Target, a helix-turn-helix protein from Chitinophaga (the sequence may be one domain of it): MAGKKSEKLDQEYYKRLGKRIKDLRISAGYKNADFFAYDHGIGRSQYSEYERGKDMRLSTLRKLAVAHGITVDVLLKGLA
Starting binder, a nanobody, numbered sequentially along the chain shown: QVQLQESGGGLVQPGGSLRLSCAASGLTSSIYAMGWFRQAPGKEREFVAMILVKLDLTDYADSVKGRFTISRDNGKNTVYLQMDSLKPEDTAVYYCAASSRAGGYSFLPSFYSSWGQGTQVTVSS

In silico complex, binder last:
């Protein structure tokens, strides 16, 4: 029971983060996710999964924050 | 190309308030981020605040958190800096800055490709 609810809450959070990351990419002028991933040294196949809510390493999260010129805390602001 | 024009600077007493404006013109649809920096005599240009203009994500230097608020006019390409509880150490030339691309650190001046000419804010002792 607790493990299933915790897992569902985690997935909802990752989806919100993925949506934020997609919105940031679009606002940065990248219509194509692959171009964004290429320009910022993020694996292209993995990047699209992050936008869809795949969990990621902290190192990937830091790379995404740098790609957008912000800190991790700004990237995560308001998602919880 | 993006051109930036600051306004709203002036002389104010400690504890007072001032609102700076930054009007952007030119290729404004390409603007990704806007920010405010300040420079006191003999010091380096220092980060004050920034906004990711399409998502309204904001950040502030620790020295101004809770006193300054960055915002934008949705219908115009204008960004504001509301400065409350002003202190003599806030005295500086304030510069508006804009970037048309992601990447790097928005608290560094090198992140921004376009700059205004600056507006003087003086908080008298």
């Amino acid at each position: 029971m607790a493990g299933k609810k915790s897992e569902k809450l985690d997935q909802e959070y990752y989806k919100r983060l993925g949506k934020r990351i997609k919105d940031l990419r679009i606002s940065a002028g990248y219509k194509n996710a692959d171009f964004f991933a290429y320009d910022h040294g993020i694996g292209r196949s993995q990047y699209s999964e992050y936008e869809r809510g795949k969990d990621m390493r902290l190192s990937t999260l830091r790379k995404l924050a740098v790609a957008h010129g912000i800190t991790v805390d700004v990237l995560l602001k308001g998602l919880a | 190309q993006v051109q930036l024009q600051e306004s709203g600077g002036g002389l104010v007493q400690p504890g007072g308030s001032l609102r700076l404006s930054c009007a952007a013109s030119g290729l404004t649809s390409s603007i990704y981020a806007m920010g405010w920096f300040r420079q006191a005599p003999g010091k380096e240009r220092e980060f004050v605040a920034m906004i990711l203009v399409k998502l309204d994500l904001t950040d502030y230097a620790d020295s101004v958190k809770g006193r300054f608020t960055i915002s934008r006019d949705n219908g115009k390409n204008t960004v504001y800096l509301q400065m409350d509880s002003l202190k003599p150490e806030d005295t500086a030339v304030y510069y508006c800055a804009a970037s048309s691309r992601a990447g790097g650190y928005s608290f560094l001046p090198s992140f921004y490709s376009s700059w205004g000419q600056g507006t003087q804010v003086t908080v008298s002792s």

Every structure and every binding outcome reported here was computed from a modelled interface; none was measured.

The L52N mutant was predicted to bind the target much more loosely than the parent, which was kept. Leu52, in the second binding loop (CDR2), had packed against the target's Ile70. With asparagine there, the model no longer settled on a reliable placement of the binder. The likely reason is polarity: an amide is a poor partner for an isoleucine side chain.

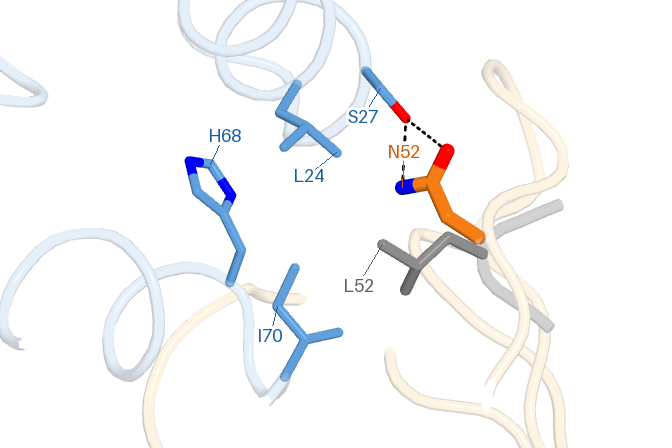
Close-up of L52N, with the old side chain in gray, the new one in orange and the target's Leu24, Ser27, His68 and Ile70 in blue. Only one of the repeated predictions is pictured each time, with dashes for its possible hydrogen bonds; some don't hold up in repeat predictions, and the text doesn't count them.

The affinity predicted for L57I + G104Y trailed that of the parent, which stayed in place. Leu57, in CDR2, had packed on the target's Arg20, and Gly104, in CDR3, had paired backbone to backbone with Val66. Neither contact could be confirmed in the mutant, whose pose was uncertain. Tyrosine is far larger than glycine and may have crowded the pairing, but the two edits were not separated.

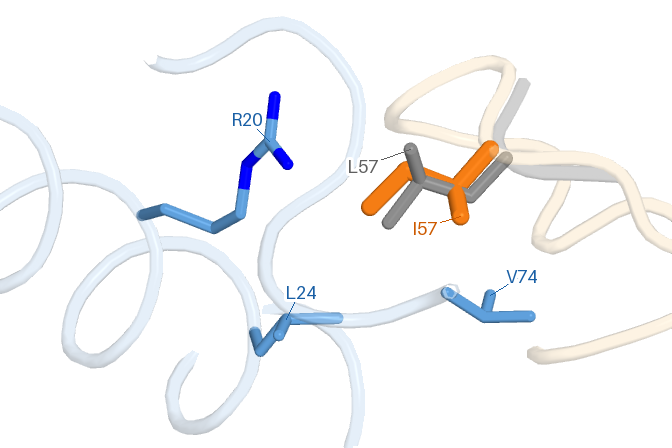
Close-up of L57I, with the target's Arg20, Leu24 and Val74.

Introducing L57K into the binder greatly decreased its predicted affinity for the target, and the parent was retained. The leucine at this CDR2 position had lain against the target's Arg20. Lysine put a second positive charge beside that arginine, and repulsion between the two probably contributed to the loss of a dependable pose.

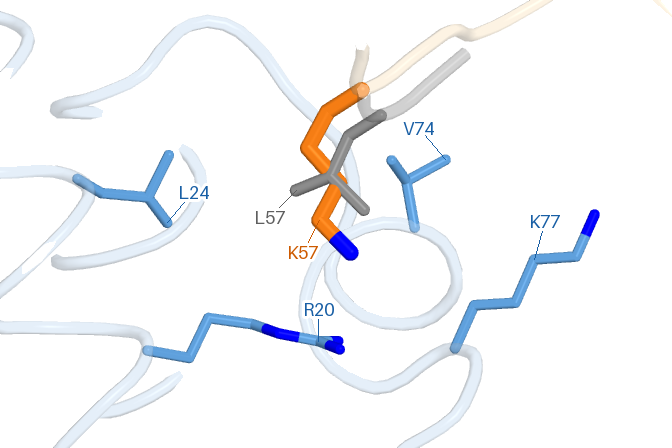
Close-up of L57K, with the target's Arg20, Leu24, Val74 and Lys77.

The L55T + A102V + G103L + S106R mutant was predicted to bind the target far more loosely than the parent, which was not replaced. In the parent, Leu55 of CDR2 packed on the target's Asp23 and Leu24. In CDR3, Ala102 lightly touched Ala28, Ala67 and His68, Gly103 paired with the backbone of Ala67, and Ser106 paired with the backbone of Gly69 while its side chain also hydrogen-bonded there. None of these contacts could be placed with confidence afterwards. Added bulk along CDR3 may have disturbed the close backbone pairing, though the share of each edit is unknown.

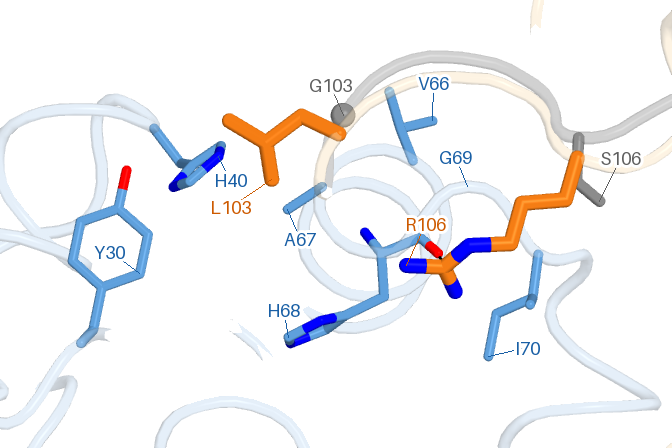
Close-up of G103L and S106R, with the target's Tyr30, His40, Val66, Ala67, His68, Gly69 and Ile70.

The affinity predicted for L52R + F111Y fell far short of the parent's, and neither edit was carried forward. Leu52 had packed on the target's Ile70, and Phe111, in CDR3, on Gly69. The mutant gave no trustworthy pose in which to look for replacements. A charged arginine is poorly suited to the apolar surface of Ile70, which may explain much of the loss, but the effect of F111Y was not isolated.

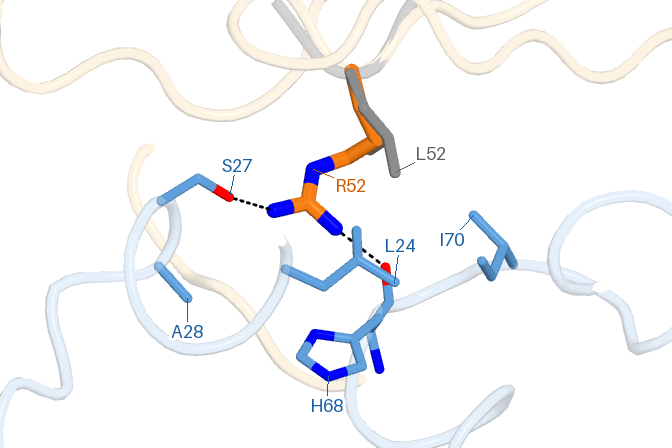
Close-up of L52R, with the target's Leu24, Ser27, Ala28, His68 and Ile70.

Introducing L57F into the binder sharply decreased its predicted affinity for the target, so the parent was kept. Leu57 had again been the residue packed on the target's Arg20, and its contact could not be recovered in a believable pose. Phenylalanine is uncharged and apolar, so charge cannot account for this result; its larger, rigid ring may simply have fitted poorly.

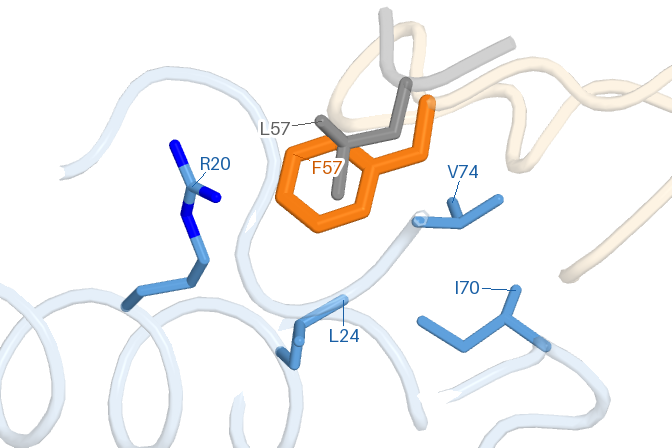
Close-up of L57F, with the target's Arg20, Leu24, Ile70 and Val74.

The G103Y mutant was predicted to bind the target more tightly than the parent and became the new parent. Gly103 had paired backbone to backbone with the target's Ala67 from CDR3. Tyr103 lost that pairing and made no lasting contact of its own with the target. The listed contacts therefore do not explain the gain.

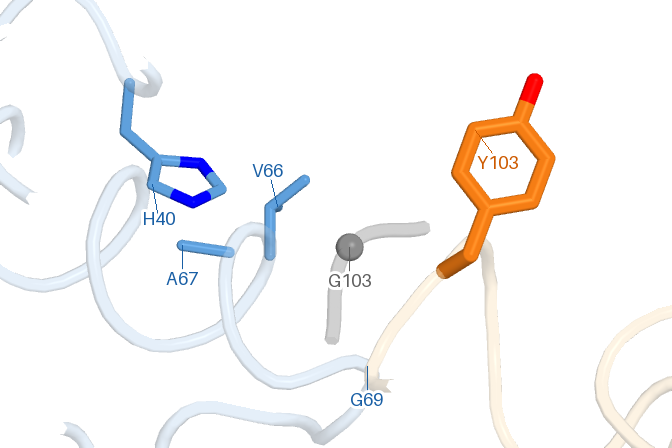
Close-up of G103Y, with the target's His40, Val66, Ala67 and Gly69.

The affinity predicted for Y32I + T58S was far below that of the parent, now carrying Tyr103, and the parent stood. Tyr32, in CDR1, had packed on the target's Ser27 and Ala28, and its side chain had hydrogen-bonded to the backbone of His68. Thr58, in CDR2, had used its own backbone to hydrogen-bond to Lys77. No firm pose remained. Isoleucine supplies neither the aromatic ring nor the hydroxyl of tyrosine, a plausible cause, although T58S may have added to the damage.

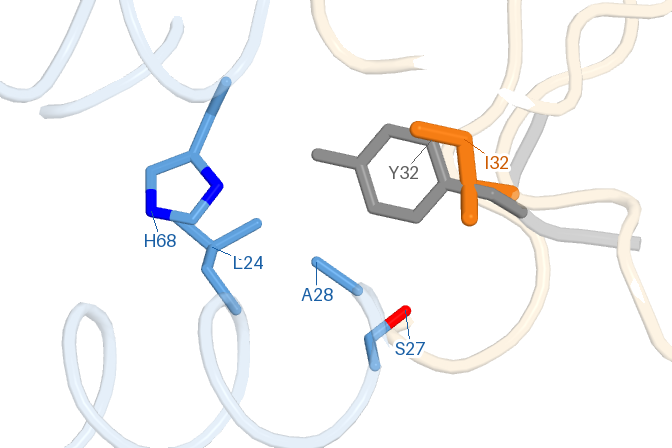
Close-up of Y32I, with the target's Leu24, Ser27, Ala28 and His68.

Introducing A102R into the binder decreased its predicted affinity for the target, and the parent was left unchanged. Ala102, in CDR3, had packed on the target's His68. Arg102 instead packed on Ala28 and hydrogen-bonded to its backbone, but the binder's Tyr32 lost its packing on Ser27 and Ala28. The long arginine probably displaced the tyrosine, costing more than its new contacts returned.

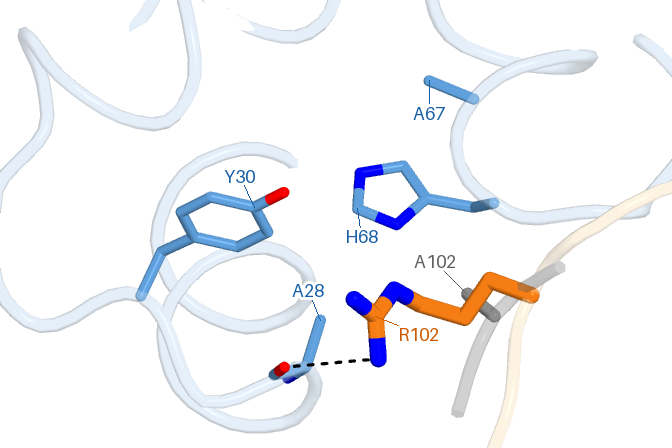
Close-up of A102R, with the target's Ala28, Tyr30, Ala67 and His68.

The G104L mutant was predicted to bind the target much more loosely than the parent, which was retained. In this parent, Gly104 only grazed the target's Val66 and Gly69. Leucine at the same CDR3 position left the binder without a convincing placement. The most likely explanation is size: there may be little room for a side chain where glycine has none.

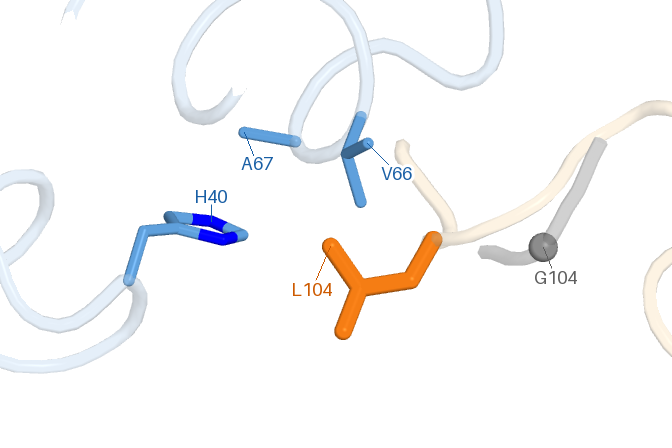
Close-up of G104L, with the target's His40, Val66 and Ala67.

The affinity predicted for Y105W exceeded that of the parent, and the edit was carried forward. Tyr105, in CDR3, had packed on the target's Val66. Trp105 kept that contact and extended it to Gly69 and Ile70. The larger aromatic surface of tryptophan probably accounts for the broader packing and the predicted gain.

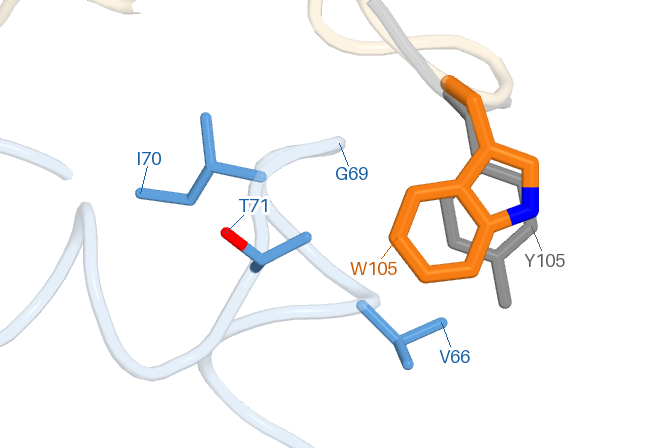
Close-up of Y105W, with the target's Val66, Gly69, Ile70 and Thr71.

Introducing Y32F + S106A into the binder increased its predicted affinity for the target, and both edits entered the parent. Tyr32 had packed on Ser27 and Ala28 and hydrogen-bonded to both the backbone and the side chain of His68. Phe32 gave up those bonds but packed on Leu24, Ser27, Ala28 and His68. In CDR3, Ala106 lost the serine side chain's bond to the backbone of Gly69 yet kept the backbone pairing with it. Wider apolar packing by the phenylalanine may have outweighed the lost hydrogen bonds, but the two edits were tested only together.

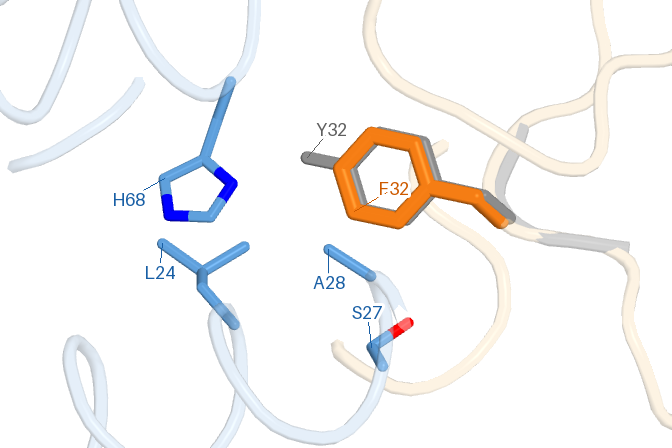
Close-up of Y32F, with the target's Leu24, Ser27, Ala28 and His68.

The F32Y + W105Y mutant, which reversed two earlier edits, was predicted to bind the target more loosely than the parent, so Phe32 and Trp105 were kept. Tyr32 regained its hydrogen bonds to the backbone and side chain of His68 but no longer packed on Leu24 or on His68. Tyr105 packed only on Ile70, where Trp105 had also covered Val66 and Gly69. The shrinkage of apolar and aromatic contact at both positions is the probable cause, with no way to divide it between them.

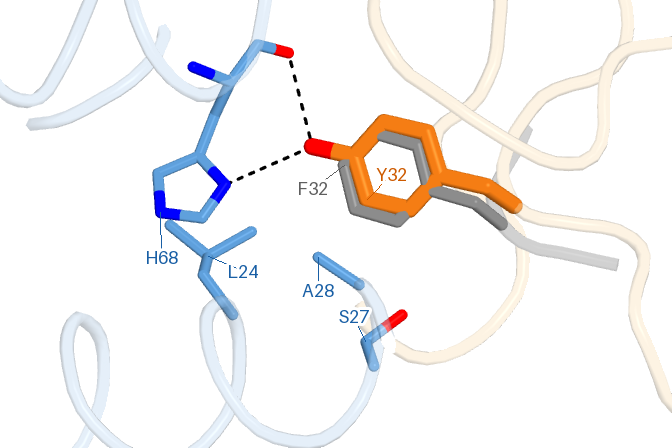
Close-up of F32Y, with the target's Leu24, Ser27, Ala28 and His68.

The affinity predicted for R101H was about equal to that of the parent, and the edit was not adopted. Arg101, in CDR3, had made no steady contact with the target, and neither did His101. With nothing lost or gained at the interface, a level result is unsurprising.

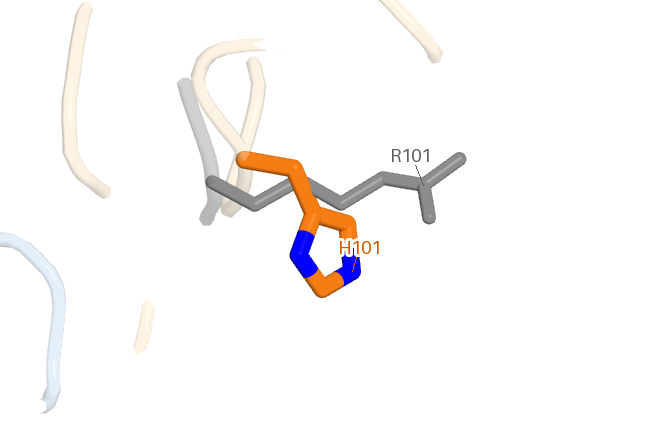
Close-up of R101H, where no target residue lies close enough to be drawn.

Introducing L55R into the binder greatly decreased its predicted affinity for the target, and Leu55 was kept. This CDR2 leucine had packed on the target's Asp23 and Leu24. Arginine might have been expected to attract the aspartate, but no reliable pose showed such a contact. Placing a charged group against Leu24 was probably too costly.

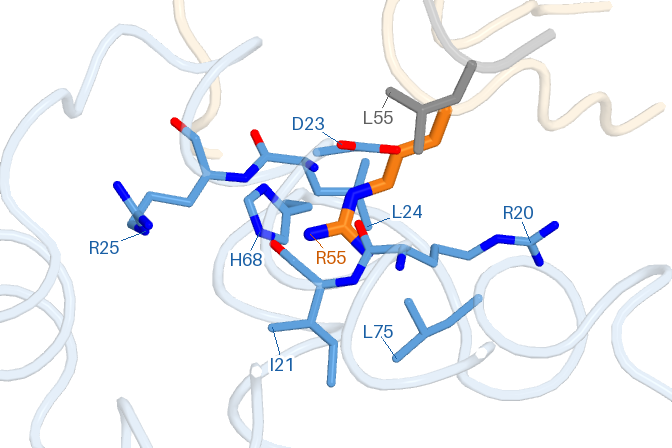
Close-up of L55R, laid onto the earlier design's pose, with the target's Arg20, Ile21, Asp23, Leu24, Arg25, His68 and Leu75.

The L57R mutant was predicted to bind the target far more loosely than the parent, which again stayed in place. Leu57 had packed on the target's Arg20, and the model found no secure position for the binder once arginine replaced it. As with lysine at this position, the likely problem is like charge facing like charge.

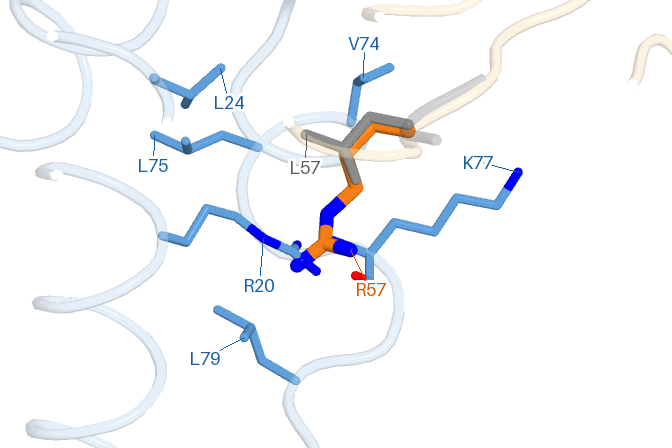
Close-up of L57R, laid onto the earlier design's pose, with the target's Arg20, Leu24, Val74, Leu75, Lys77 and Leu79.

The affinity predicted for F32Y + A102P + W105Y + A106S trailed that of the parent, and none of the four edits was kept. Tyr32 recovered a hydrogen bond to the backbone of His68 but lost its packing on Leu24 and His68. Pro102 packed on Ala28, Ala67 and His68, more than Ala102 had touched, and Ser106 regained its side-chain bond to the backbone of Gly69. Tyr105, however, only skimmed Val66 and Gly69. The weaker packing at positions 32 and 105 may have outweighed the gains, though the edits cannot be judged singly.

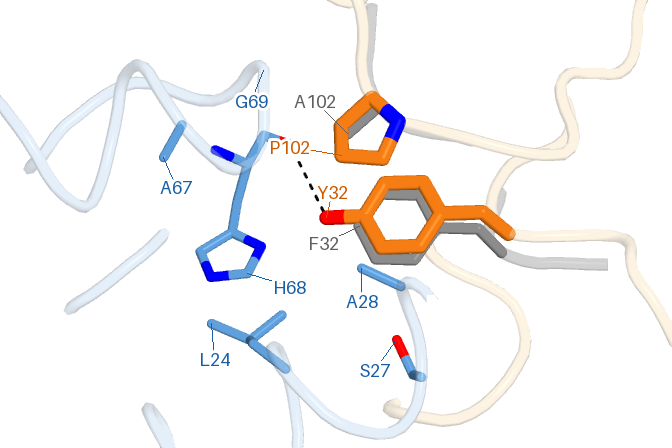
Close-up of F32Y and A102P, with the target's Leu24, Ser27, Ala28, Ala67, His68 and Gly69.

Introducing L52I + L55I + S99G + R101H into the binder increased its predicted affinity for the target, and all four edits were carried forward. Ile52 kept the contact with Ile70 and added Leu24, while Ile55 still packed on Asp23 and Leu24. Leu57, unedited, gained packing on Val74. In CDR3, His101 now packed on Ala28 and hydrogen-bonded to the backbone of Ala67 and to His68, whereas Ala102 lost His68. Gly99, like Ser99, made no steady contact. The added apolar and polar contacts plausibly helped together; R101H alone had gained neither contacts nor predicted affinity.

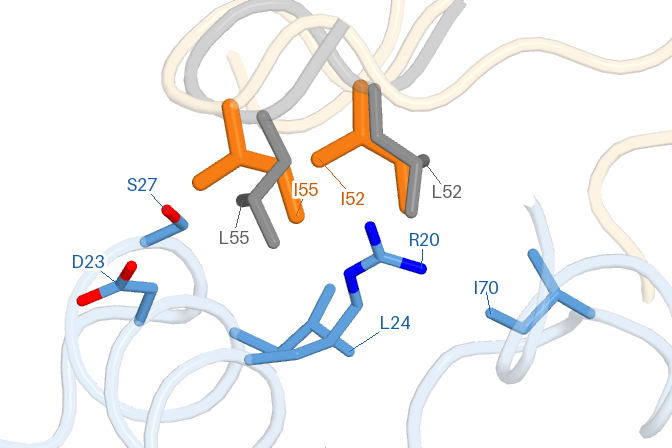
Close-up of L55I and L52I, with the target's Arg20, Asp23, Leu24, Ser27 and Ile70.

The I52P mutant was predicted to bind the target much more loosely than the parent, and Ile52 was retained. Isoleucine had packed on the target's Leu24 and Ile70; with proline, no credible pose was found. Proline is also apolar, so polarity is not the issue. Its rigid ring may have suited the loop badly.

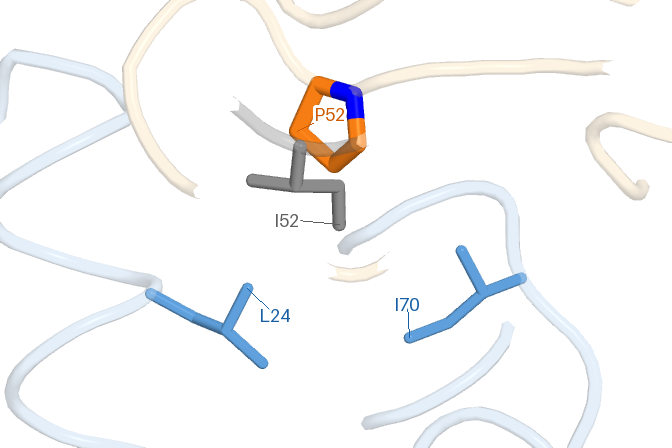
Close-up of I52P, with the target's Leu24 and Ile70.

The best design overall was therefore the mutant that added L52I + L55I + S99G + R101H to the earlier G103Y, Y105W and Y32F + S106A. It was predicted to bind far more tightly than the starting binder.

Final binder: QVQLQESGGGLVQPGGSLRLSCAASGLTSSIFAMGWFRQAPGKEREFVAMIIVKIDLTDYADSVKGRFTISRDNGKNTVYLQMDSLKPEDTAVYYCAAGSHAYGWAFLPSFYSSWGQGTQVTVSS

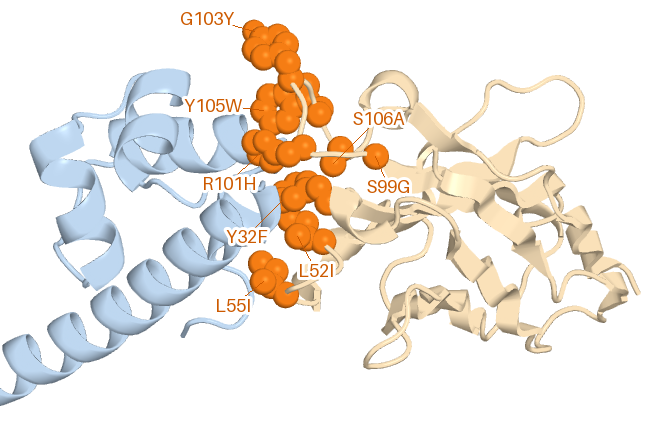
The whole final complex, with the target in pale blue, the binder in pale orange and the side chains that differ from the start as orange spheres.

For this target, the predictions favor an apolar CDR2 surface against Arg20, Asp23, Leu24, Ile70 and Val74. Position 52 needs a branched apolar side chain such as leucine or isoleucine; asparagine and proline were strongly disfavored, as was arginine in a paired edit. Position 55 also suits leucine or isoleucine, and arginine should be avoided. Position 57 is best left as leucine, since lysine, arginine and phenylalanine all fared much worse; isoleucine was tried only alongside G104Y.

Aromatic side chains are favored at positions 32 and 105. Phenylalanine at 32 covers Leu24, Ser27, Ala28 and His68, and tryptophan at 105 covers Val66, Gly69 and Ile70. The preference for phenylalanine over tyrosine remains tentative, because position 32 was never edited alone.

In CDR3, position 104 should stay glycine, and arginine should be kept out of position 102. Tyrosine at 103 was favored for reasons the contacts do not reveal. A small residue at 106 preserves the backbone pairing with Gly69, with alanine preferred only in combination. Histidine at 101 can reach Ala28, Ala67 and His68, but its benefit appeared only alongside other edits.